Scientist: The target is a putative DNA-binding protein of the MmcQ/YjbR family, from Actinomycetes: MDETVITRIREICLRLPEALEKPFGGHTSPAFRVRNKLFVMTSEDGLSMTFKAGPGVQEALVSDAPEQFFVPPYVGSKGWVGARLDVPQDWAEIADLIEDSYRLIAPRRLGASIVRPAG
The starting minibinder is: MSLNEEKFSPELRRLYRALKKKKNMSANEFMKLVRKIVPDPRKYPAAFAIYRVFKKELRAEEKKAKKKKQ

Computed backbone of the complex, before any changes:
Amino acid sequence: MDETVITRIREICLRLPEALEKPFGGHTSPAFRVRNKLFVMTSEDGLSMTFKAGPGVQEALVSDAPEQFFVPPYVGSKGWVGARLDVPQDWAEIADLIEDSYRLIAPRRLGASIVRPAG
Amino acid sequence: MSLNEEKFSPELRRLYRALKKKKNMSANEFMKLVRKIVPDPRKYPAAFAIYRVFKKELRAEEKKAKKKKQ
């Protein structure tokens, strides 16, 4: 995987309030948490990342863009979405999806403190 | 915009107009609205495709406006 892609994911995740990089159980690949709960994980081979999505979003993304998004093993039944990192991605879209994952995982008052630019 | 509102079904037109009214709508918020308005889940991917195109075009428009200010 391209070092630039991982750096981009780190920048998106770590600008969020109280976000920390802490790998998941025995893995070395980057993973991102708020209050110790995962909101983004990267795969050990560096070819994908996963994020949490609300009802209906996983199905819609995977159906609309199966070349970009997939249902990940294990956490897919809980609404998480896999994004392929070895294909072109719209990084503004990925950043928005990561922020949405953060809002689903973080305590409500932390998610509400994120200021989005108007328009 | 490249989206053609005249070719949308009534449900898709409602969704498109909601996006124009709240341009910062998240994917989660949009799909909540889709689930309320669109009775057939098989049409959810088509609705979401409109959302993705809309957001892509909005970001492109904002980038052009930023360049003009510089």

Colleague: Every structure and binding effect here is computed rather than measured.

Scientist: After Pro45→Thr in the binder, does binding go down?

Colleague: No, it is predicted to go up, and this variant becomes the incumbent, our best design so far. The proline in binder helix 3 rests against target Ser63, while threonine also reaches Asp64. Binder Leu58 gains contact with target Gly119 too, so broader packing may explain the gain.

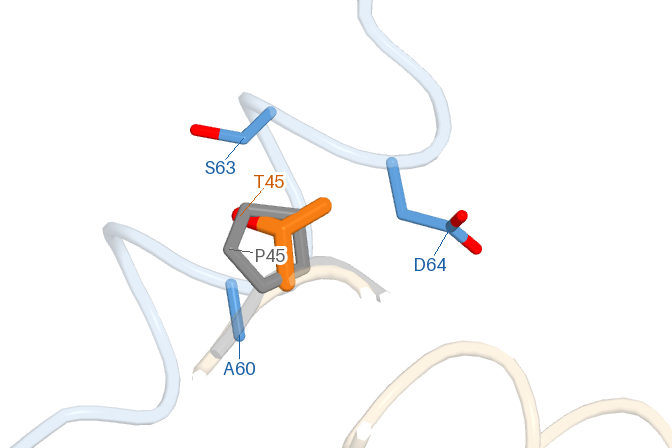
Pro45→Thr, with the old side chain gray, the new one orange, and target Ala60, Ser63 and Asp64 blue. Dashes in these pictures mark polar contacts in a single prediction; a bond that most other predictions lack is treated as absent in the text.

Scientist: What's the outcome of Ser26→Gly + Lys43→Gly + Phe48→Ile + Lys55→Arg?

Colleague: A predicted improvement, and all four carry forward. Lys55 only grazes target Asp96, whereas Arg55 forms a salt bridge with it. Ile48 stays on target Ala60 but trades Leu61 for Asp64, and neither glycine adds contacts. Binder Asn28 gains target Asp100 and Leu104, and binder Tyr44 gains target Gly56, though binder Ala27 leaves target Val57. No single swap can take the credit.

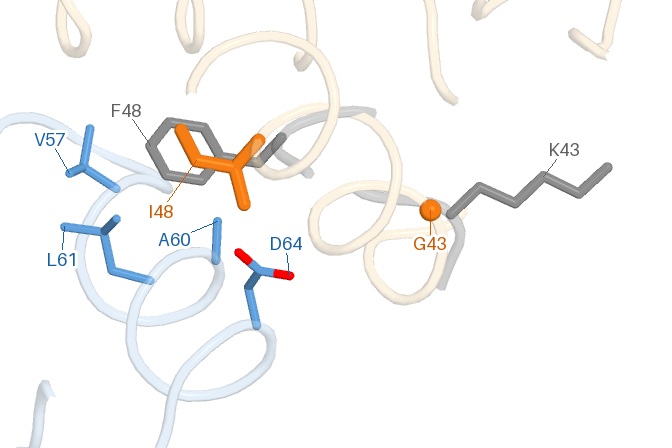
Phe48→Ile and Lys43→Gly with target Val57, Ala60, Leu61 and Asp64.

Scientist: Does the Ala27→Arg variant bind less or more avidly than the incumbent?

Colleague: Far less avidly, by prediction. Alanine, in binder helix 2, hydrogen-bonds to target Asp100 through its backbone. Arginine instead makes a salt bridge there and touches target Leu97, but binder Asn28 loses its bonds to the target backbone, and binder Met31 leaves target Gly56. The long side chain probably displaces its neighbours.

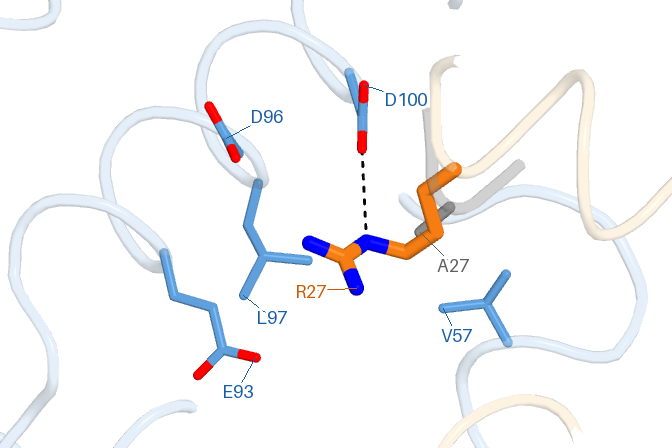
Ala27→Arg with target Val57, Leu97 and Asp100.

Scientist: How would Lys23→Gly + Met25→Arg change the interaction?

Colleague: It is expected to weaken it. In this binder loop, Gly23 loses a faint touch on target Ala118, and Arg25, like methionine, only skims the target. Binder Asn24 and Arg55 gain contacts, perhaps too little to offset the bonds lost from binder Asn28 to target Asp100 and from binder Arg59 to target Asp96.

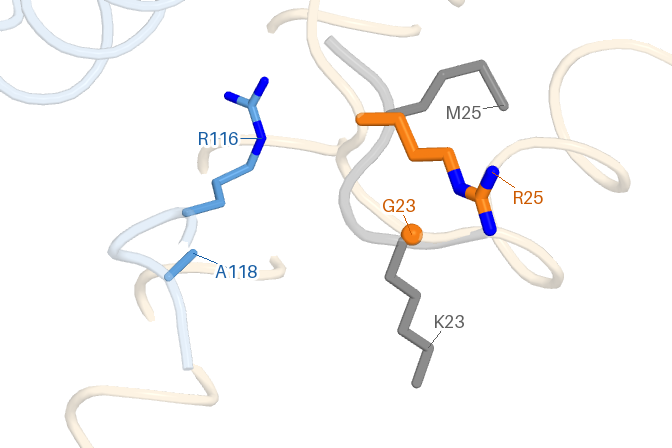
Lys23→Gly and Met25→Arg with target Arg116 and Ala118.

Scientist: Describe the change in predicted affinity from Asn28→Lys.

Colleague: Predicted affinity falls sharply. Asparagine, in helix 2, hydrogen-bonds to the target backbone at Gly54 and Asp100 and lies against Leu104. The lysine variant cannot be placed reliably. A short amide both donates and accepts hydrogen bonds, a fit that a long, charged donor probably cannot reproduce.

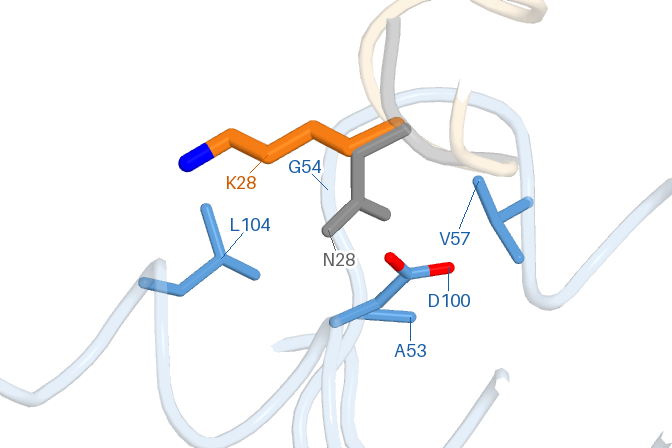
Asn28→Lys laid onto the incumbent's pose, with target Gly54, Asp100 and Leu104.

Scientist: Does binding go down after Glu62→Thr?

Colleague: No, it stays about level in the prediction, so Glu62 remains. Both side chains touch target Gly119 from helix 3. Threonine adds a hydrogen bond to that residue's backbone, but a bond to a chain end may be worth little.

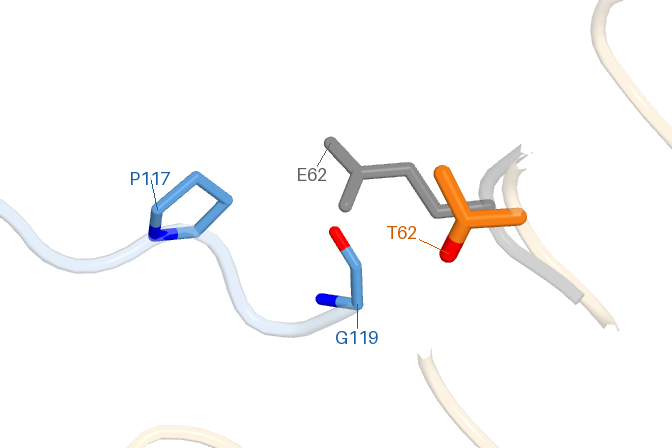
Glu62→Thr with target Pro117 and Gly119.

Scientist: What's the binding outcome of Arg52→Ile?

Colleague: A large predicted reduction. From helix 3, arginine forms salt bridges with target Asp64 and Glu93 and a hydrogen bond with Gln68. Isoleucine, short and nonpolar, keeps no lasting contact. The binder shifts, and its Asn28, Tyr44 and Thr45 lose contacts too, suggesting that Arg52 anchors the arrangement.

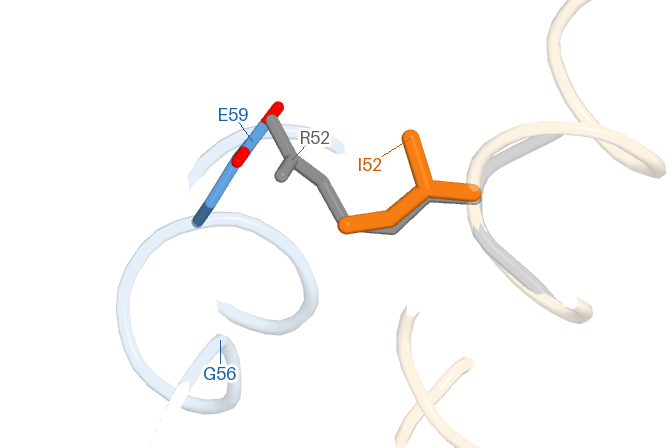
Arg52→Ile, with the old binder laid onto the new pose beside target Gly56 and Glu59.

Scientist: Does Met31→Gly + Thr45→Ile + Ala49→Leu + Tyr51→Thr bind less or more avidly?

Colleague: Far less avidly, as modelled, with no dependable bound structure. In the incumbent, Met31 covers target Gly56, Val57 and Ala60, and Thr45 hydrogen-bonds to target Ser63, while binder Ala49 and Tyr51 hardly engage. Losing the methionine's packing and the threonine's hydroxyl could both hurt, but this trial cannot separate the swaps.

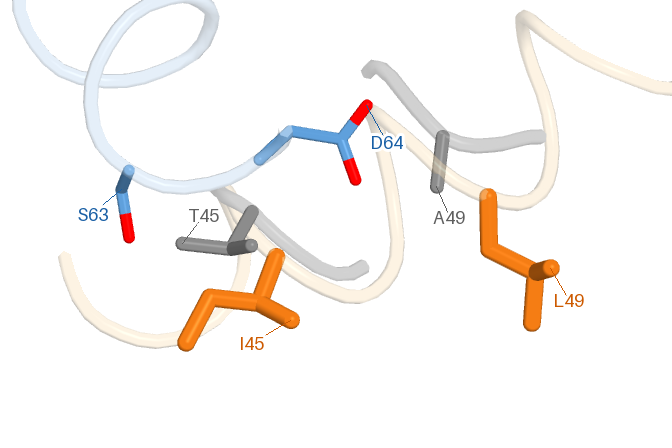
Thr45→Ile and Ala49→Leu laid onto the incumbent's pose, with target Ser63 and Asp64.

Scientist: How would Pro41→Ser + Tyr44→Phe change the interaction?

Colleague: It likely wouldn't, by prediction, and the incumbent stays. In helix 3, Ser41 gives up a marginal touch on target Glu59. Phe44 also loses Glu59 but keeps target Gly56, so the tyrosine's hydroxyl looks dispensable.

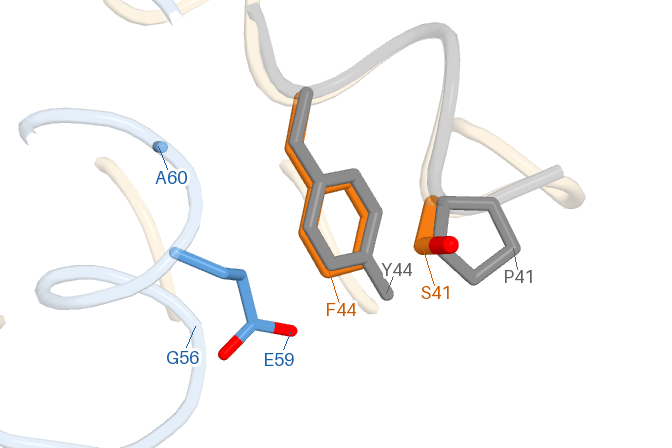
Pro41→Ser and Tyr44→Phe with target Gly56, Glu59 and Ala60.

Scientist: Describe what Arg52→Tyr does to predicted affinity.

Colleague: Predicted affinity falls steeply, and the binder's placement becomes uncertain. Tyrosine is large and can hydrogen-bond, but lacks arginine's charge for target Asp64 and Glu93. Together with isoleucine, this suggests a need for positive charge with reach.

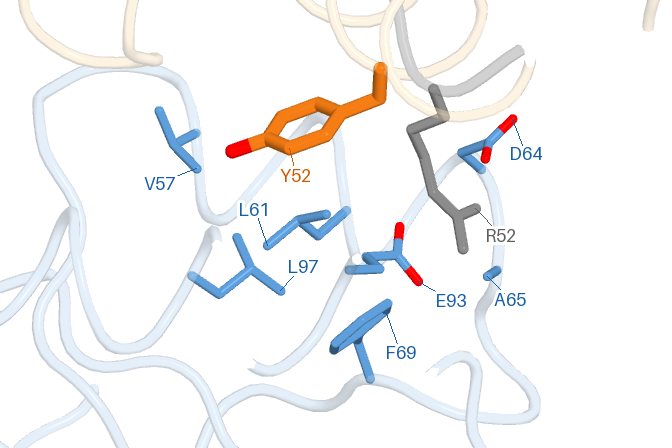
Arg52→Tyr with target Leu61, Asp64 and Glu93.

Scientist: After Pro41→Leu, does binding drop?

Colleague: No, predicted binding stays about level, and proline is retained. Leucine packs against target Glu59 and Ser63, where proline merely brushes Glu59. Binder Asn28 loses its bond to target Asp100, however, so the changes may cancel.

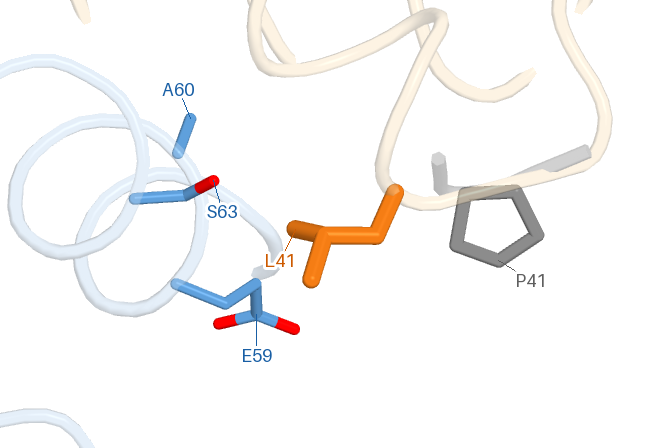
Pro41→Leu with target Glu59, Ala60 and Ser63.

Scientist: What's the outcome of Ala27→Ser + Leu58→Ala?

Colleague: A predicted improvement, giving a new incumbent. Ser27 keeps the backbone bond to target Asp100 and adds another through its small hydroxyl. Ala58, in helix 3, largely withdraws from target Ala118 and Gly119, yet binder Asn24 and Arg55 now bond to the target backbone at Arg116 and Ala118 respectively. Trimming leucine may let that tail settle, though either swap could be responsible.

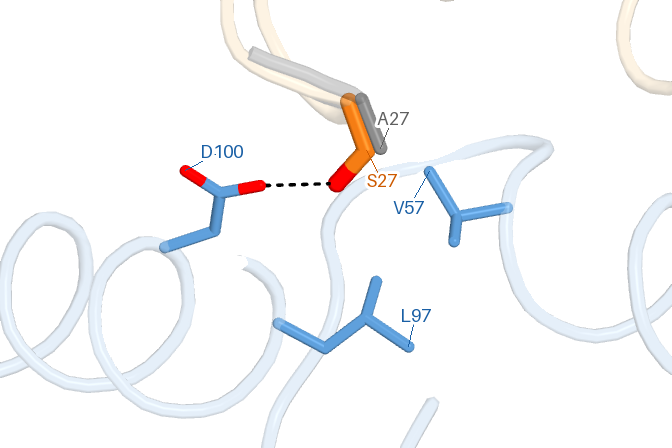
Ala27→Ser with target Val57, Leu97 and Asp100.

Scientist: Is binding less or more avid with Ser9→Thr + Asn24→Gly + Ile48→Phe + Tyr51→Trp?

Colleague: Less avid, as computed. Binder position 9 stays off the interface. Phe48 trades target Asp64 for Val57 and Leu61, and Trp51 gains target Asp96 and Leu97. But Gly24 loses the bond to target Arg116, and binder Asn28, Met31 and Tyr44 shed contacts. The added aromatic packing apparently does not compensate.

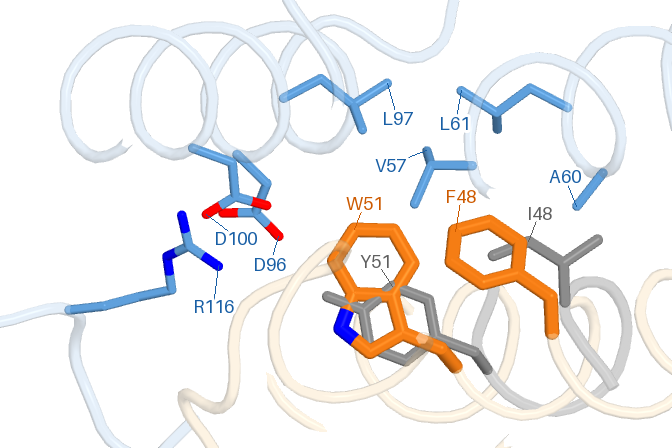
Ile48→Phe and Tyr51→Trp with target Val57, Leu61, Asp96 and Leu97.

Scientist: How would Ile48→Arg + Ala58→Ile affect the interaction?

Colleague: It is predicted to weaken it greatly, leaving no trustworthy pose. Ile48 sits on target Ala60 and Asp64, while Ala58 just skims the target's tail. Arginine may fit poorly on the partly nonpolar patch around Ala60, but its effect is not isolated.

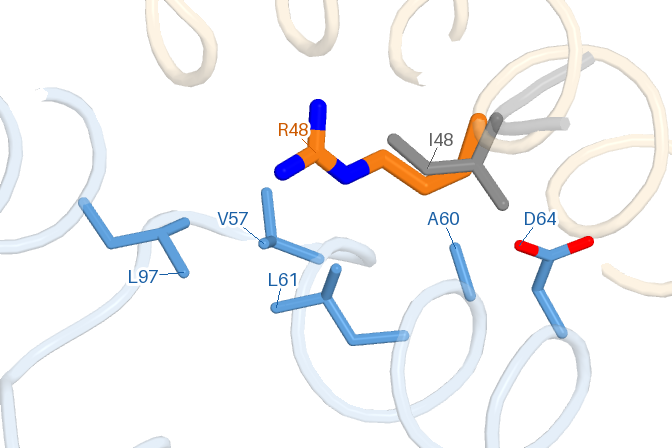
Ile48→Arg with target Val57, Ala60, Leu61 and Asp64.

Scientist: Describe the predicted affinity change with Arg35→Gln + Arg52→Tyr + Arg55→Lys + Arg59→Lys.

Colleague: Predicted affinity falls a long way, and no clear binding mode emerges. The incumbent's Arg35 rests on target Pro55, its Arg55 pairs with target Asp96, and its Arg59 with target Asp90 and Asp96. The lysines preserve charge, but Arg52→Tyr is already very damaging alone, so we learn little about the other swaps.

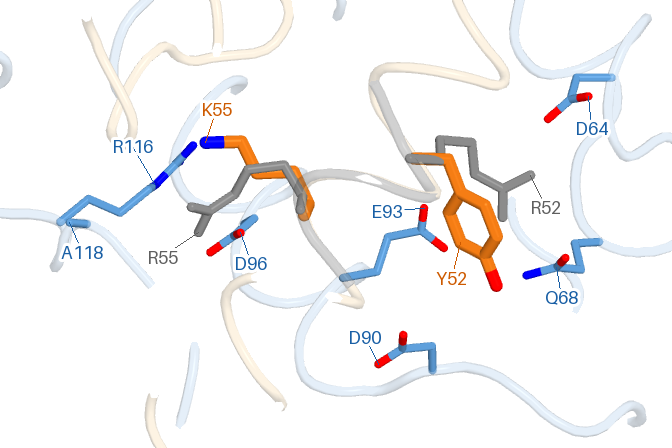
Arg52→Tyr and Arg55→Lys laid onto the incumbent's pose, with target Asp64, Glu93 and Asp96.

Scientist: Does binding go down after Ser27→His?

Colleague: Yes, it is predicted to go down, so serine stays. Histidine keeps both bonds to target Asp100 and adds packing against Val57, Asp96 and Leu97, so the contacts don't explain the loss. Crowding would fit both this result and arginine's here.

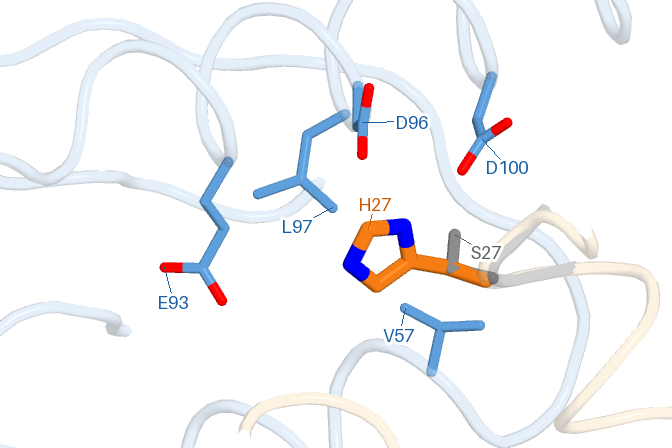
Ser27→His with target Val57, Asp96, Leu97 and Asp100.

Scientist: Which design is best overall?

Colleague: The one carrying Ser26→Gly + Ala27→Ser + Lys43→Gly + Pro45→Thr + Phe48→Ile + Lys55→Arg + Leu58→Ala. It has a confidently modelled interface and is predicted to bind far better than the start: MSLNEEKFSPELRRLYRALKKKKNMGSNEFMKLVRKIVPDPRGYTAAIAIYRVFRKEARAEEKKAKKKKQ

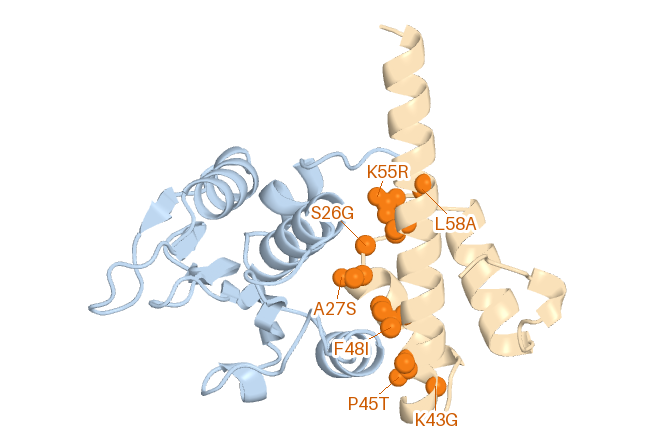
The final complex, with the target pale blue, the binder pale orange and side chains that differ from the start as orange spheres.

Scientist: What does this target want from a binder?

Colleague: The predictions favor arginines at binder positions 52, 55 and 59, facing the target's acidic Asp64, Asp90, Glu93 and Asp96, with the clearest evidence for Arg52. In helix 2, they favor Asn28 for bonding to the target backbone and a small residue at 27, with serine reaching target Asp100. Binder Thr45 suits target Ser63 and Asp64, while binder Met31 and Ile48 supply nonpolar packing around target Ala60, though neither is tested alone. Binder positions 41, 44 and 62 tolerate the swaps tried. The predictions argue against an uncharged residue at 52, lysine at 28 and bulk at 27, even when that bulk adds contacts.